The target is a LOB domain-containing protein from rosids, possibly a single domain of it.

Target sequence: MGGNSPCASCKLLRRRCAKDCTFAPYFPSHEPQKFAIVHKVFGASNVSKMLQELPIHQRADAVSSLVYEANARLLKQKYFASKCKMNK

Starting minibinder: NKKSFKKLRKIAKKLRKLLKKAEGSLYSILIEAFLNRIEVILSKEENIDKAIRLLESAITLLKKALKKSGIDVKEAKELLKEVEEIKKQ

Folding the sequences together gives this model.
Amino acid sequence: MGGNSPCASCKLLRRRCAKDCTFAPYFPSHEPQKFAIVHKVFGASNVSKMLQELPIHQRADAVSSLVYEANARLLKQKYFASKCKMNK
Amino acid sequence: NKKSFKKLRKIAKKLRKLLKKAEGSLYSILIEAFLNRIEVILSKEENIDKAIRLLESAITLLKKALKKSGIDVKEAKELLKEVEEIKKQ
Repeated sequence: MGGNSPCASCKLLRRRCAKDCTFAPYFPSHEPQKFAIVHKVFGASNVSKMLQELPIHQRADAVSSLVYEANARLLKQKYFASKCKMNK
Repeated sequence: NKKSFKKLRKIAKKLRKLLKKAEGSLYSILIEAFLNRIEVILSKEENIDKAIRLLESAITLLKKALKKSGIDVKEAKELLKEVEEIKKQ
């Protein structure tokens, strides 16, 4: 039954989204950039390992904190690159 | 409630110092992400319950990391007790 759309992570990774997918509860298909940023910064396998180290009730906070950190790292990198170009 | 935020900021400072003992592990990446988020919440003095919840998660994960490395967990246990006492207020 293909009625269950793959979550954003399985869609990006081009794999079947199993019923017990670790990412599915936190990376819905309508928020594709959410997974894209944590995948880019940390890697999908690292994120999966981090979440599996936590009890289920703490995983949502972990995902939001990793998304926040990924955004902060990319923003810091862009600012630094811009500053270097201005200050030859 | 400003007293509680001040106490939580001190706990977060101690936790960051203790994290250096587990630096380089996969746990440390997640603990640091928690801490960076916690520090923002505490500086804005908003949503103290979220800060407490994130601190409990970070300290529990740090305890696991320290045990795995064979490092004494007494300080991490004391920090968790301090957070639980603030939570009861």

All structures here are predictions, and each effect on binding comes from a calculation rather than an experiment.

The first candidate, K68R, is neither favored nor disfavored by the calculation. Lys68, on the binder's third helix, has no persistent target contact, whereas arginine forms a salt bridge with the target's Glu53. Elsewhere, binder Ala33 loses contact with target Ser65. The new charge pair brings no net gain, and the starting design remains the parent sequence.

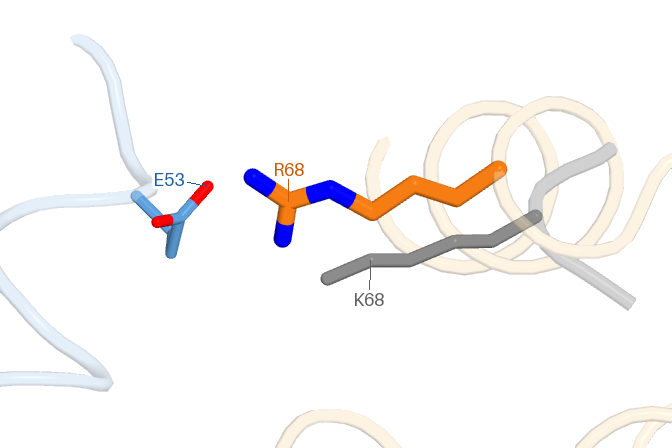
K68R beside target Glu53, with the old side chain in gray, the new one in orange and target residues in blue. In every panel, a dashed line is a polar contact in that particular model; some don't hold up in repeat predictions, and the text doesn't count them.

L26M/L30K is strongly disfavored. Both leucines lie on the binder's second helix: Leu26 rests against target Asn46, Lys49 and Met50, and Leu30 against Met50, Leu54, Ala62 and Leu66. The candidate cannot be placed reliably on the target. Putting a lysine's charge into Leu30's hydrophobic patch is the likelier cause, although neither substitution is tested alone.

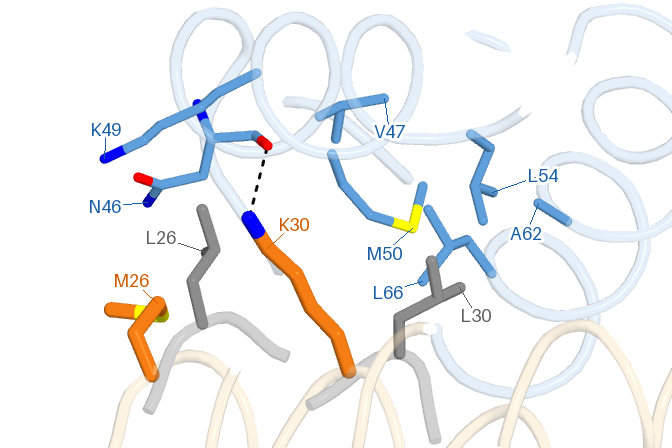
L26M/L30K with target Asn46, Val47, Lys49, Met50, Leu54, Ala62 and Leu66.

For A33L/S57K, the calculation comes down heavily against the candidate. Binder Ala33, on helix 2, sits against target Ser65 and Glu69, while Ser57 on helix 3 only grazes target Gln58. With longer side chains at both positions, no dependable binding arrangement emerges. Either might crowd the target and keep the helices from seating.

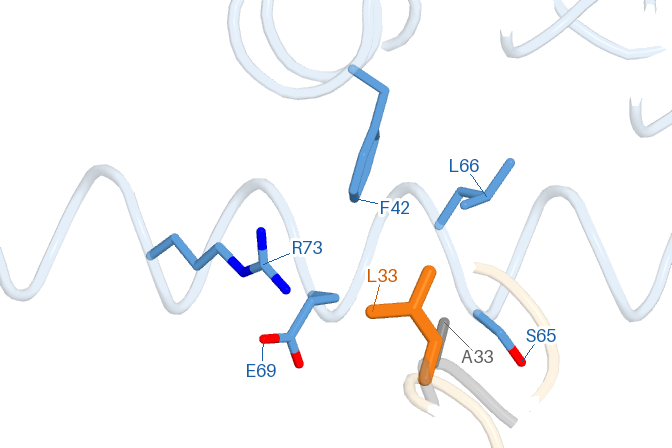
A33L with target Phe42, Ser65, Leu66, Glu69 and Arg73.

L54Q/S57D, on helix 3, is disfavored. Binder Leu54 lies against target Asp61, but glutamine only brushes Asp61 and Ser65. The new Asp57 contacts and hydrogen-bonds to target Gln58, yet also brings a negative charge close to Asp61. Binder Arg37 loses its hydrogen bond to Ser65 as well. Looser packing and charge repulsion could each outweigh the added bond.

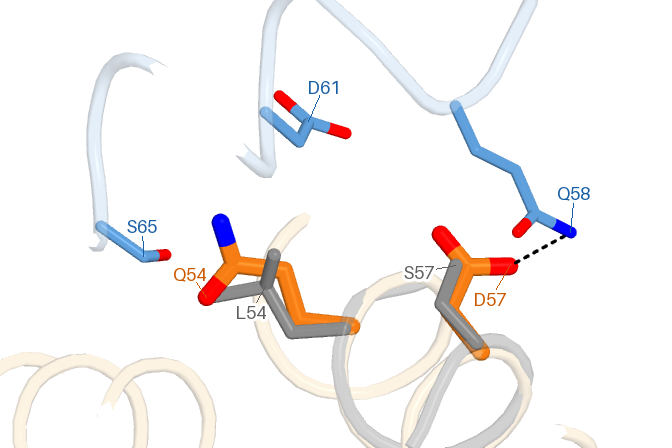
L54Q/S57D with target Gln58, Asp61 and Ser65.

With L26F, the result is essentially unchanged. Phenylalanine meets the same target residues as leucine: Asn46, Lys49 and Met50. This part of the surface appears to accommodate a larger hydrophobic group without rewarding it, so the parent sequence keeps Leu26.

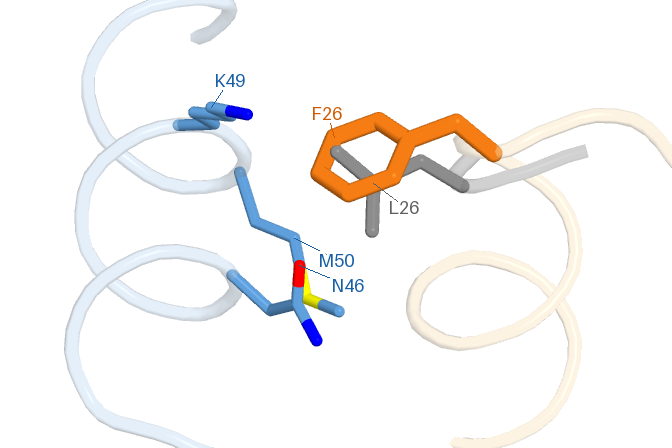
L26F with target Asn46, Lys49 and Met50.

The calculation favors A65L. Neither alanine nor leucine at this helix 3 position makes a lasting contact with the target, so the contacts do not explain the gain. The larger side chain may help hold the binder's own helices together, but that is conjecture. A65L enters the parent sequence.

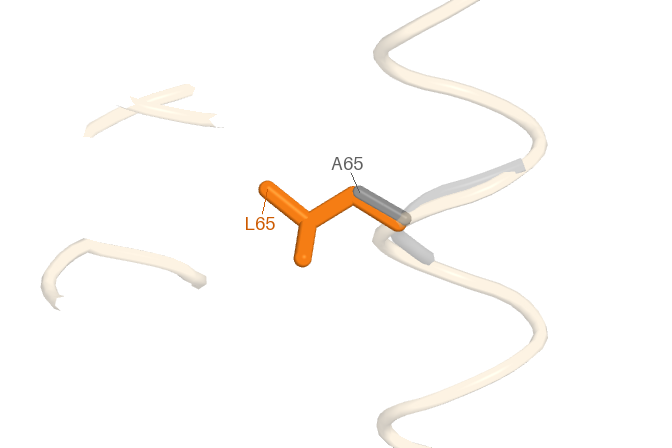
A65L, with no target residue near enough to be drawn.

A33K/R53H is disfavored by a wide margin. In the parent sequence, Ala33 touches target Glu69, and Arg53 on helix 3 forms a salt bridge with target Asp61. The candidate has no credible docked position. Lysine might seem a natural partner for Glu69, but may not fit where alanine does. Histidine, shorter than arginine and mostly neutral, is also a poor partner for Asp61, so either change could be responsible.

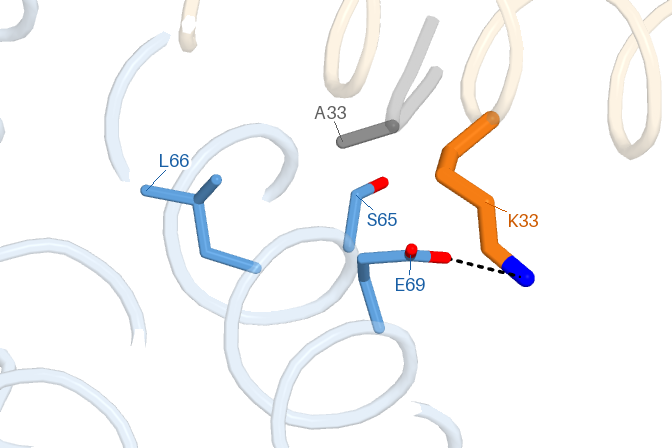
A33K with target Ser65, Leu66 and Glu69.

I48V/L54I, again on helix 3, is favored by the calculation. Position 48 makes no sustained target contact with either side chain, and Ile54 lies against target Asp61 just as leucine did. Both changes preserve hydrophobic character while adjusting shape. The contacts offer no clear reason for the improvement, and neither substitution can be credited alone. Both are carried forward.

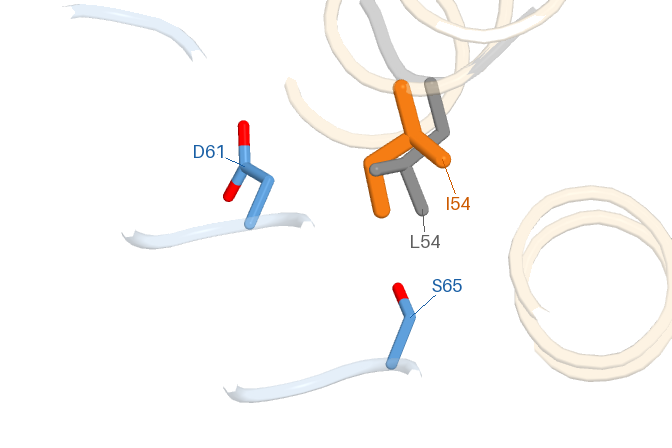
L54I with target Asp61 and Ser65.

The calculation disfavors F34L. Phe34, on helix 2, nestles against target Ala62 and Ser65, whereas leucine makes only glancing contact with these and Asp61. The neighboring binder residue Ala33 also loses contact with Ser65. Hydrophobicity alone seems insufficient here: a broad ring probably covers these small target side chains better.

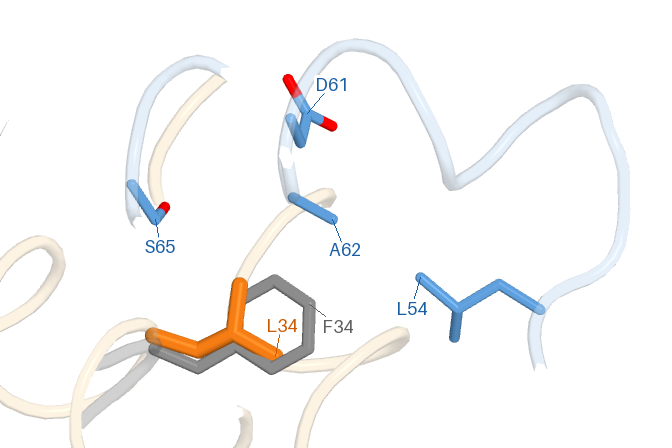
F34L with target Leu54, Asp61, Ala62 and Ser65.

At the same position, F34S is strongly disfavored. Serine gives up the contact with target Ala62 and scarcely reaches Ser65. The penalty is larger than with leucine, consistent with a site that needs nonpolar bulk and is left mostly unfilled by a small polar residue.

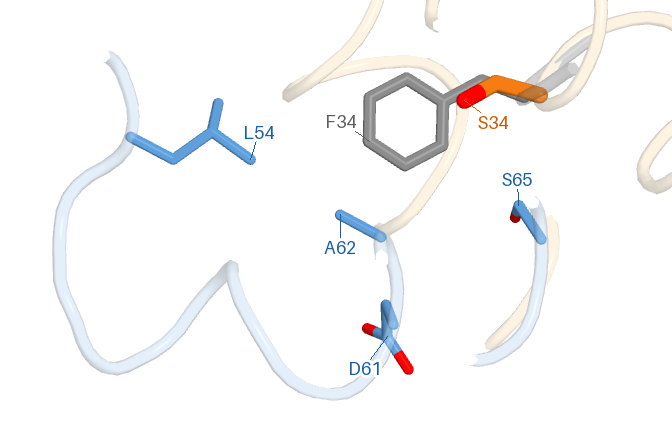
F34S with target Leu54, Asp61, Ala62 and Ser65.

A33H/L61W meets with strong disfavor in the calculation. Ala33 fits against target Ser65 and Glu69, and binder Leu61, on helix 3, lightly touches target Glu53 and Leu54. With rings at both positions, the binder's placement becomes too uncertain to read new contacts. Crowding at position 33 would fit the earlier candidates, though the bulky tryptophan could also be the obstacle.

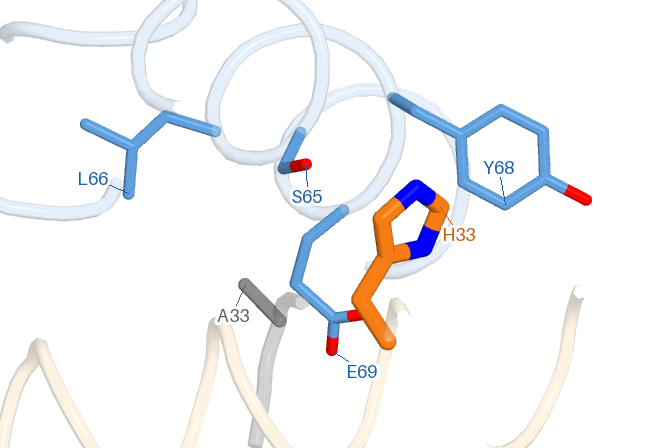
A33H with target Ser65, Leu66, Tyr68 and Glu69.

S57G is disfavored. In the current parent sequence, Ser57 sits firmly against target Gln58, and glycine retains only a trace of that contact. Glycine also tends to destabilize helices, so the cost may come from both the lost surface and a more flexible helix 3.

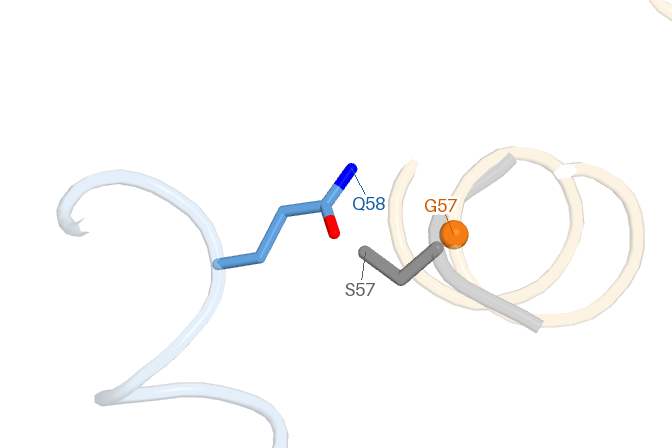
S57G with target Gln58.

The calculation comes out in favor of Y27S. Tyr27, on helix 2, leans on target Glu53 and hydrogen-bonds to it, while serine hardly touches that residue. Losing those contacts does not itself explain a gain. One possibility is that removing the ring leaves Glu53 more accessible to the lysines of binder helix 3. The parent sequence takes on Ser27.

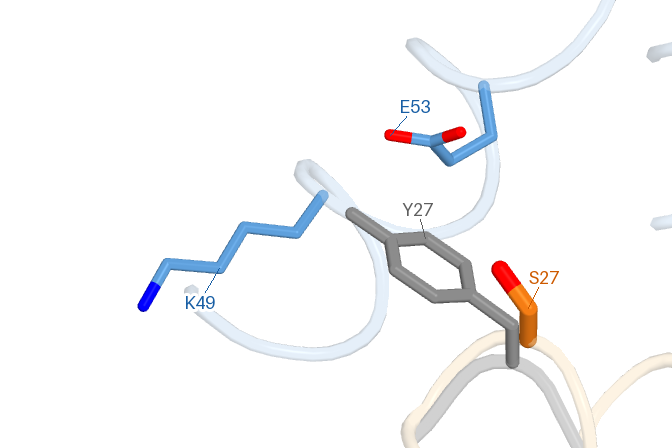
Y27S with target Lys49 and Glu53.

I29T leaves the calculation about where it was. Ile29, on helix 2, contacts target Phe42 and Met50, and threonine preserves those contacts. Threonine shares isoleucine's branched shape and offers a methyl group, which may be enough for this hydrophobic surface. Ile29 stays.

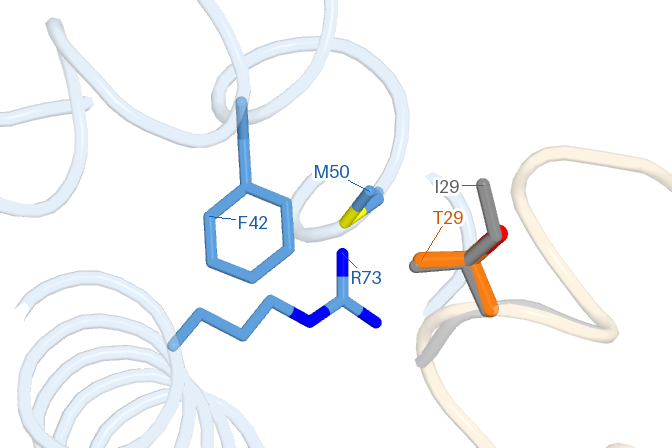
I29T with target Phe42, Met50 and Arg73.

A33T/F34N is heavily disfavored. In the parent sequence, these adjacent residues together cover target Ala62, Ser65 and Glu69; after substitution, the prediction yields no trustworthy complex. Given the earlier results at position 34, exchanging the ring for a small polar amide could be sufficient cause. The effect of threonine's extra bulk at 33 remains unresolved.

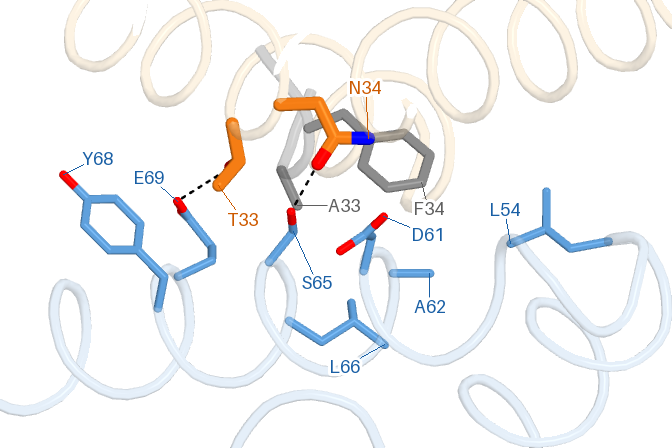
A33T/F34N with target Leu54, Asp61, Ala62, Ser65, Leu66, Tyr68 and Glu69.

The calculation is indifferent to K88A. This position is on helix 4, near the binder's C-terminus, and neither side chain engages the target consistently. Removing a charge away from the interface has little predicted effect on binding, and the substitution is not retained.

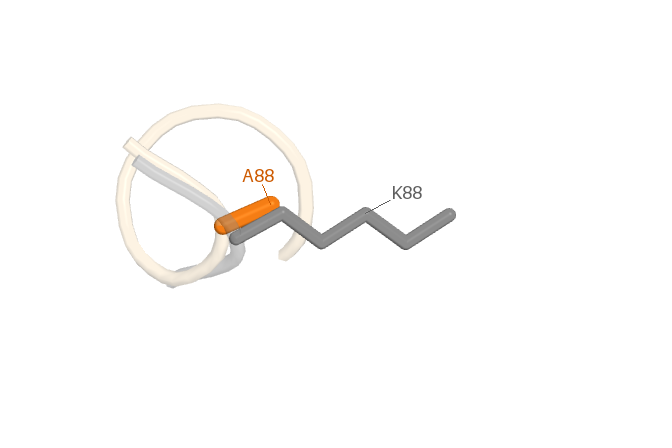
K88A, with no target residue within drawing range.

F34K is sharply disfavored by the calculation. Lysine trades the ring's contact with target Ala62 and Ser65 for a salt bridge to Asp61. Binder Arg37 also gains a salt bridge to Asp61, and its hydrogen bond shifts from Ser64 to Ser65. Meanwhile, binder Leu30 loses contact with target Met50, and Ile54 with Asp61. The new charge pairs apparently cannot compensate for the missing ring and the disturbed packing around it.

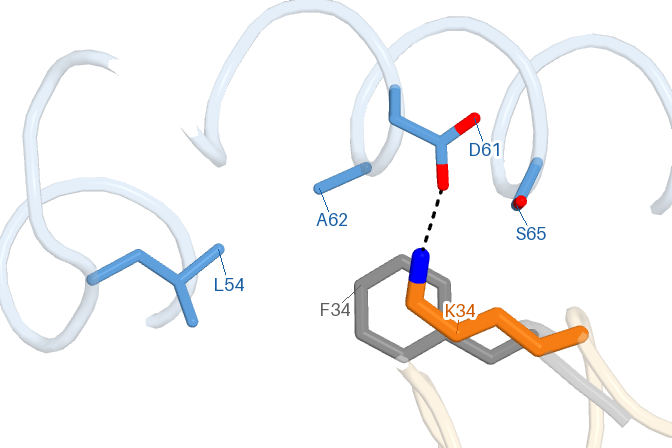
F34K with target Leu54, Asp61, Ala62 and Ser65.

For R37L, the calculation shows no clear preference. Arg37, on helix 2, hydrogen-bonds to target Ser64 and lies along Ser65 and Tyr68. Leucine cannot make that bond but still rests against Ser64, Ser65 and Tyr68. Covering this surface may therefore matter more than charge or hydrogen bonding. The parent sequence retains Arg37.

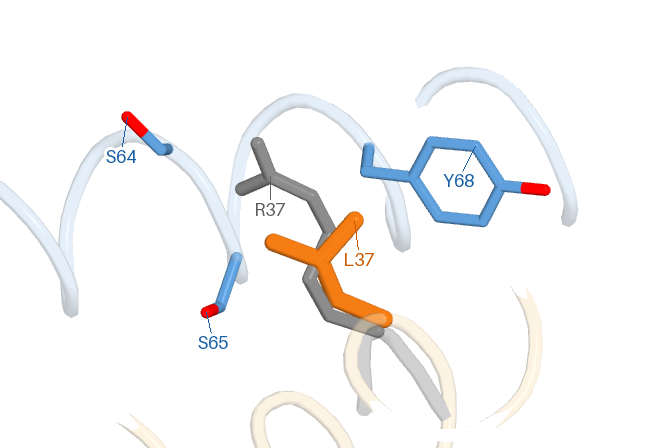
R37L with target Ser64, Ser65 and Tyr68.

The best design overall carries Y27S/I48V/L54I/A65L. It is strongly favored over the starting design, and its interface is predicted with confidence.

Final sequence: NKKSFKKLRKIAKKLRKLLKKAEGSLSSILIEAFLNRIEVILSKEENVDKAIRILESAITLLKKLLKKSGIDVKEAKELLKEVEEIKKQ

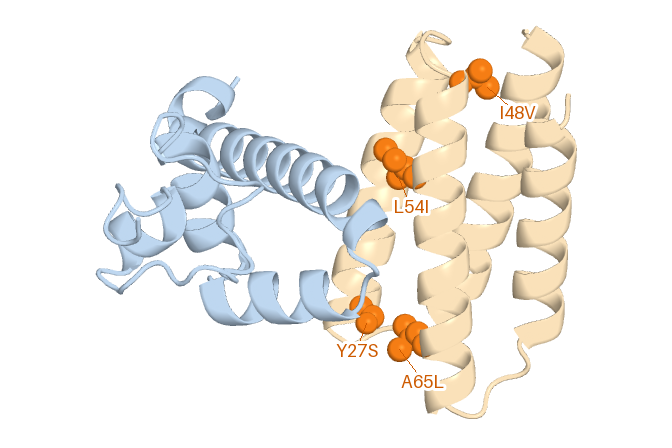
The final complex, with the target in pale blue, the binder in pale orange and side chains that differ from the start as orange spheres.

Against this largely helical target surface, the predictions favor a closely fitted second helix. Binder Leu30 occupies the hydrophobic patch of target Met50, Leu54, Ala62 and Leu66, and Phe34 covers Ala62 and Ser65. The aromatic ring at 34 is the clearest preference, since leucine, serine and lysine are each disfavored. Leucine at 30 and alanine at 33 are the safest choices, though their replacements were tested only alongside other substitutions. There is more latitude at 26 (leucine or phenylalanine), 29 (isoleucine or threonine) and 37 (arginine or leucine), and serine is preferred to tyrosine at 27. Further along the helix, Asn36 hydrogen-bonds to target Glu69 and Val40 meets Tyr68; neither was varied.

On helix 3, the favored design pairs positive side chains with the target's acids: Arg53 with Asp61, and Lys64 and Lys68 with Glu53. It also sets hydrophobic Ile54 against target Asp61, small Ser57 against Gln58, and Leu61 against target Leu54, and it benefits from Leu65 outside the direct interface. The predictions advise against glycine at 57 and, less conclusively, against charge at 30, bulk at 33 or an acidic residue near target Asp61. Above all, they favor preserving close packing over adding salt bridges or hydrogen bonds at its expense.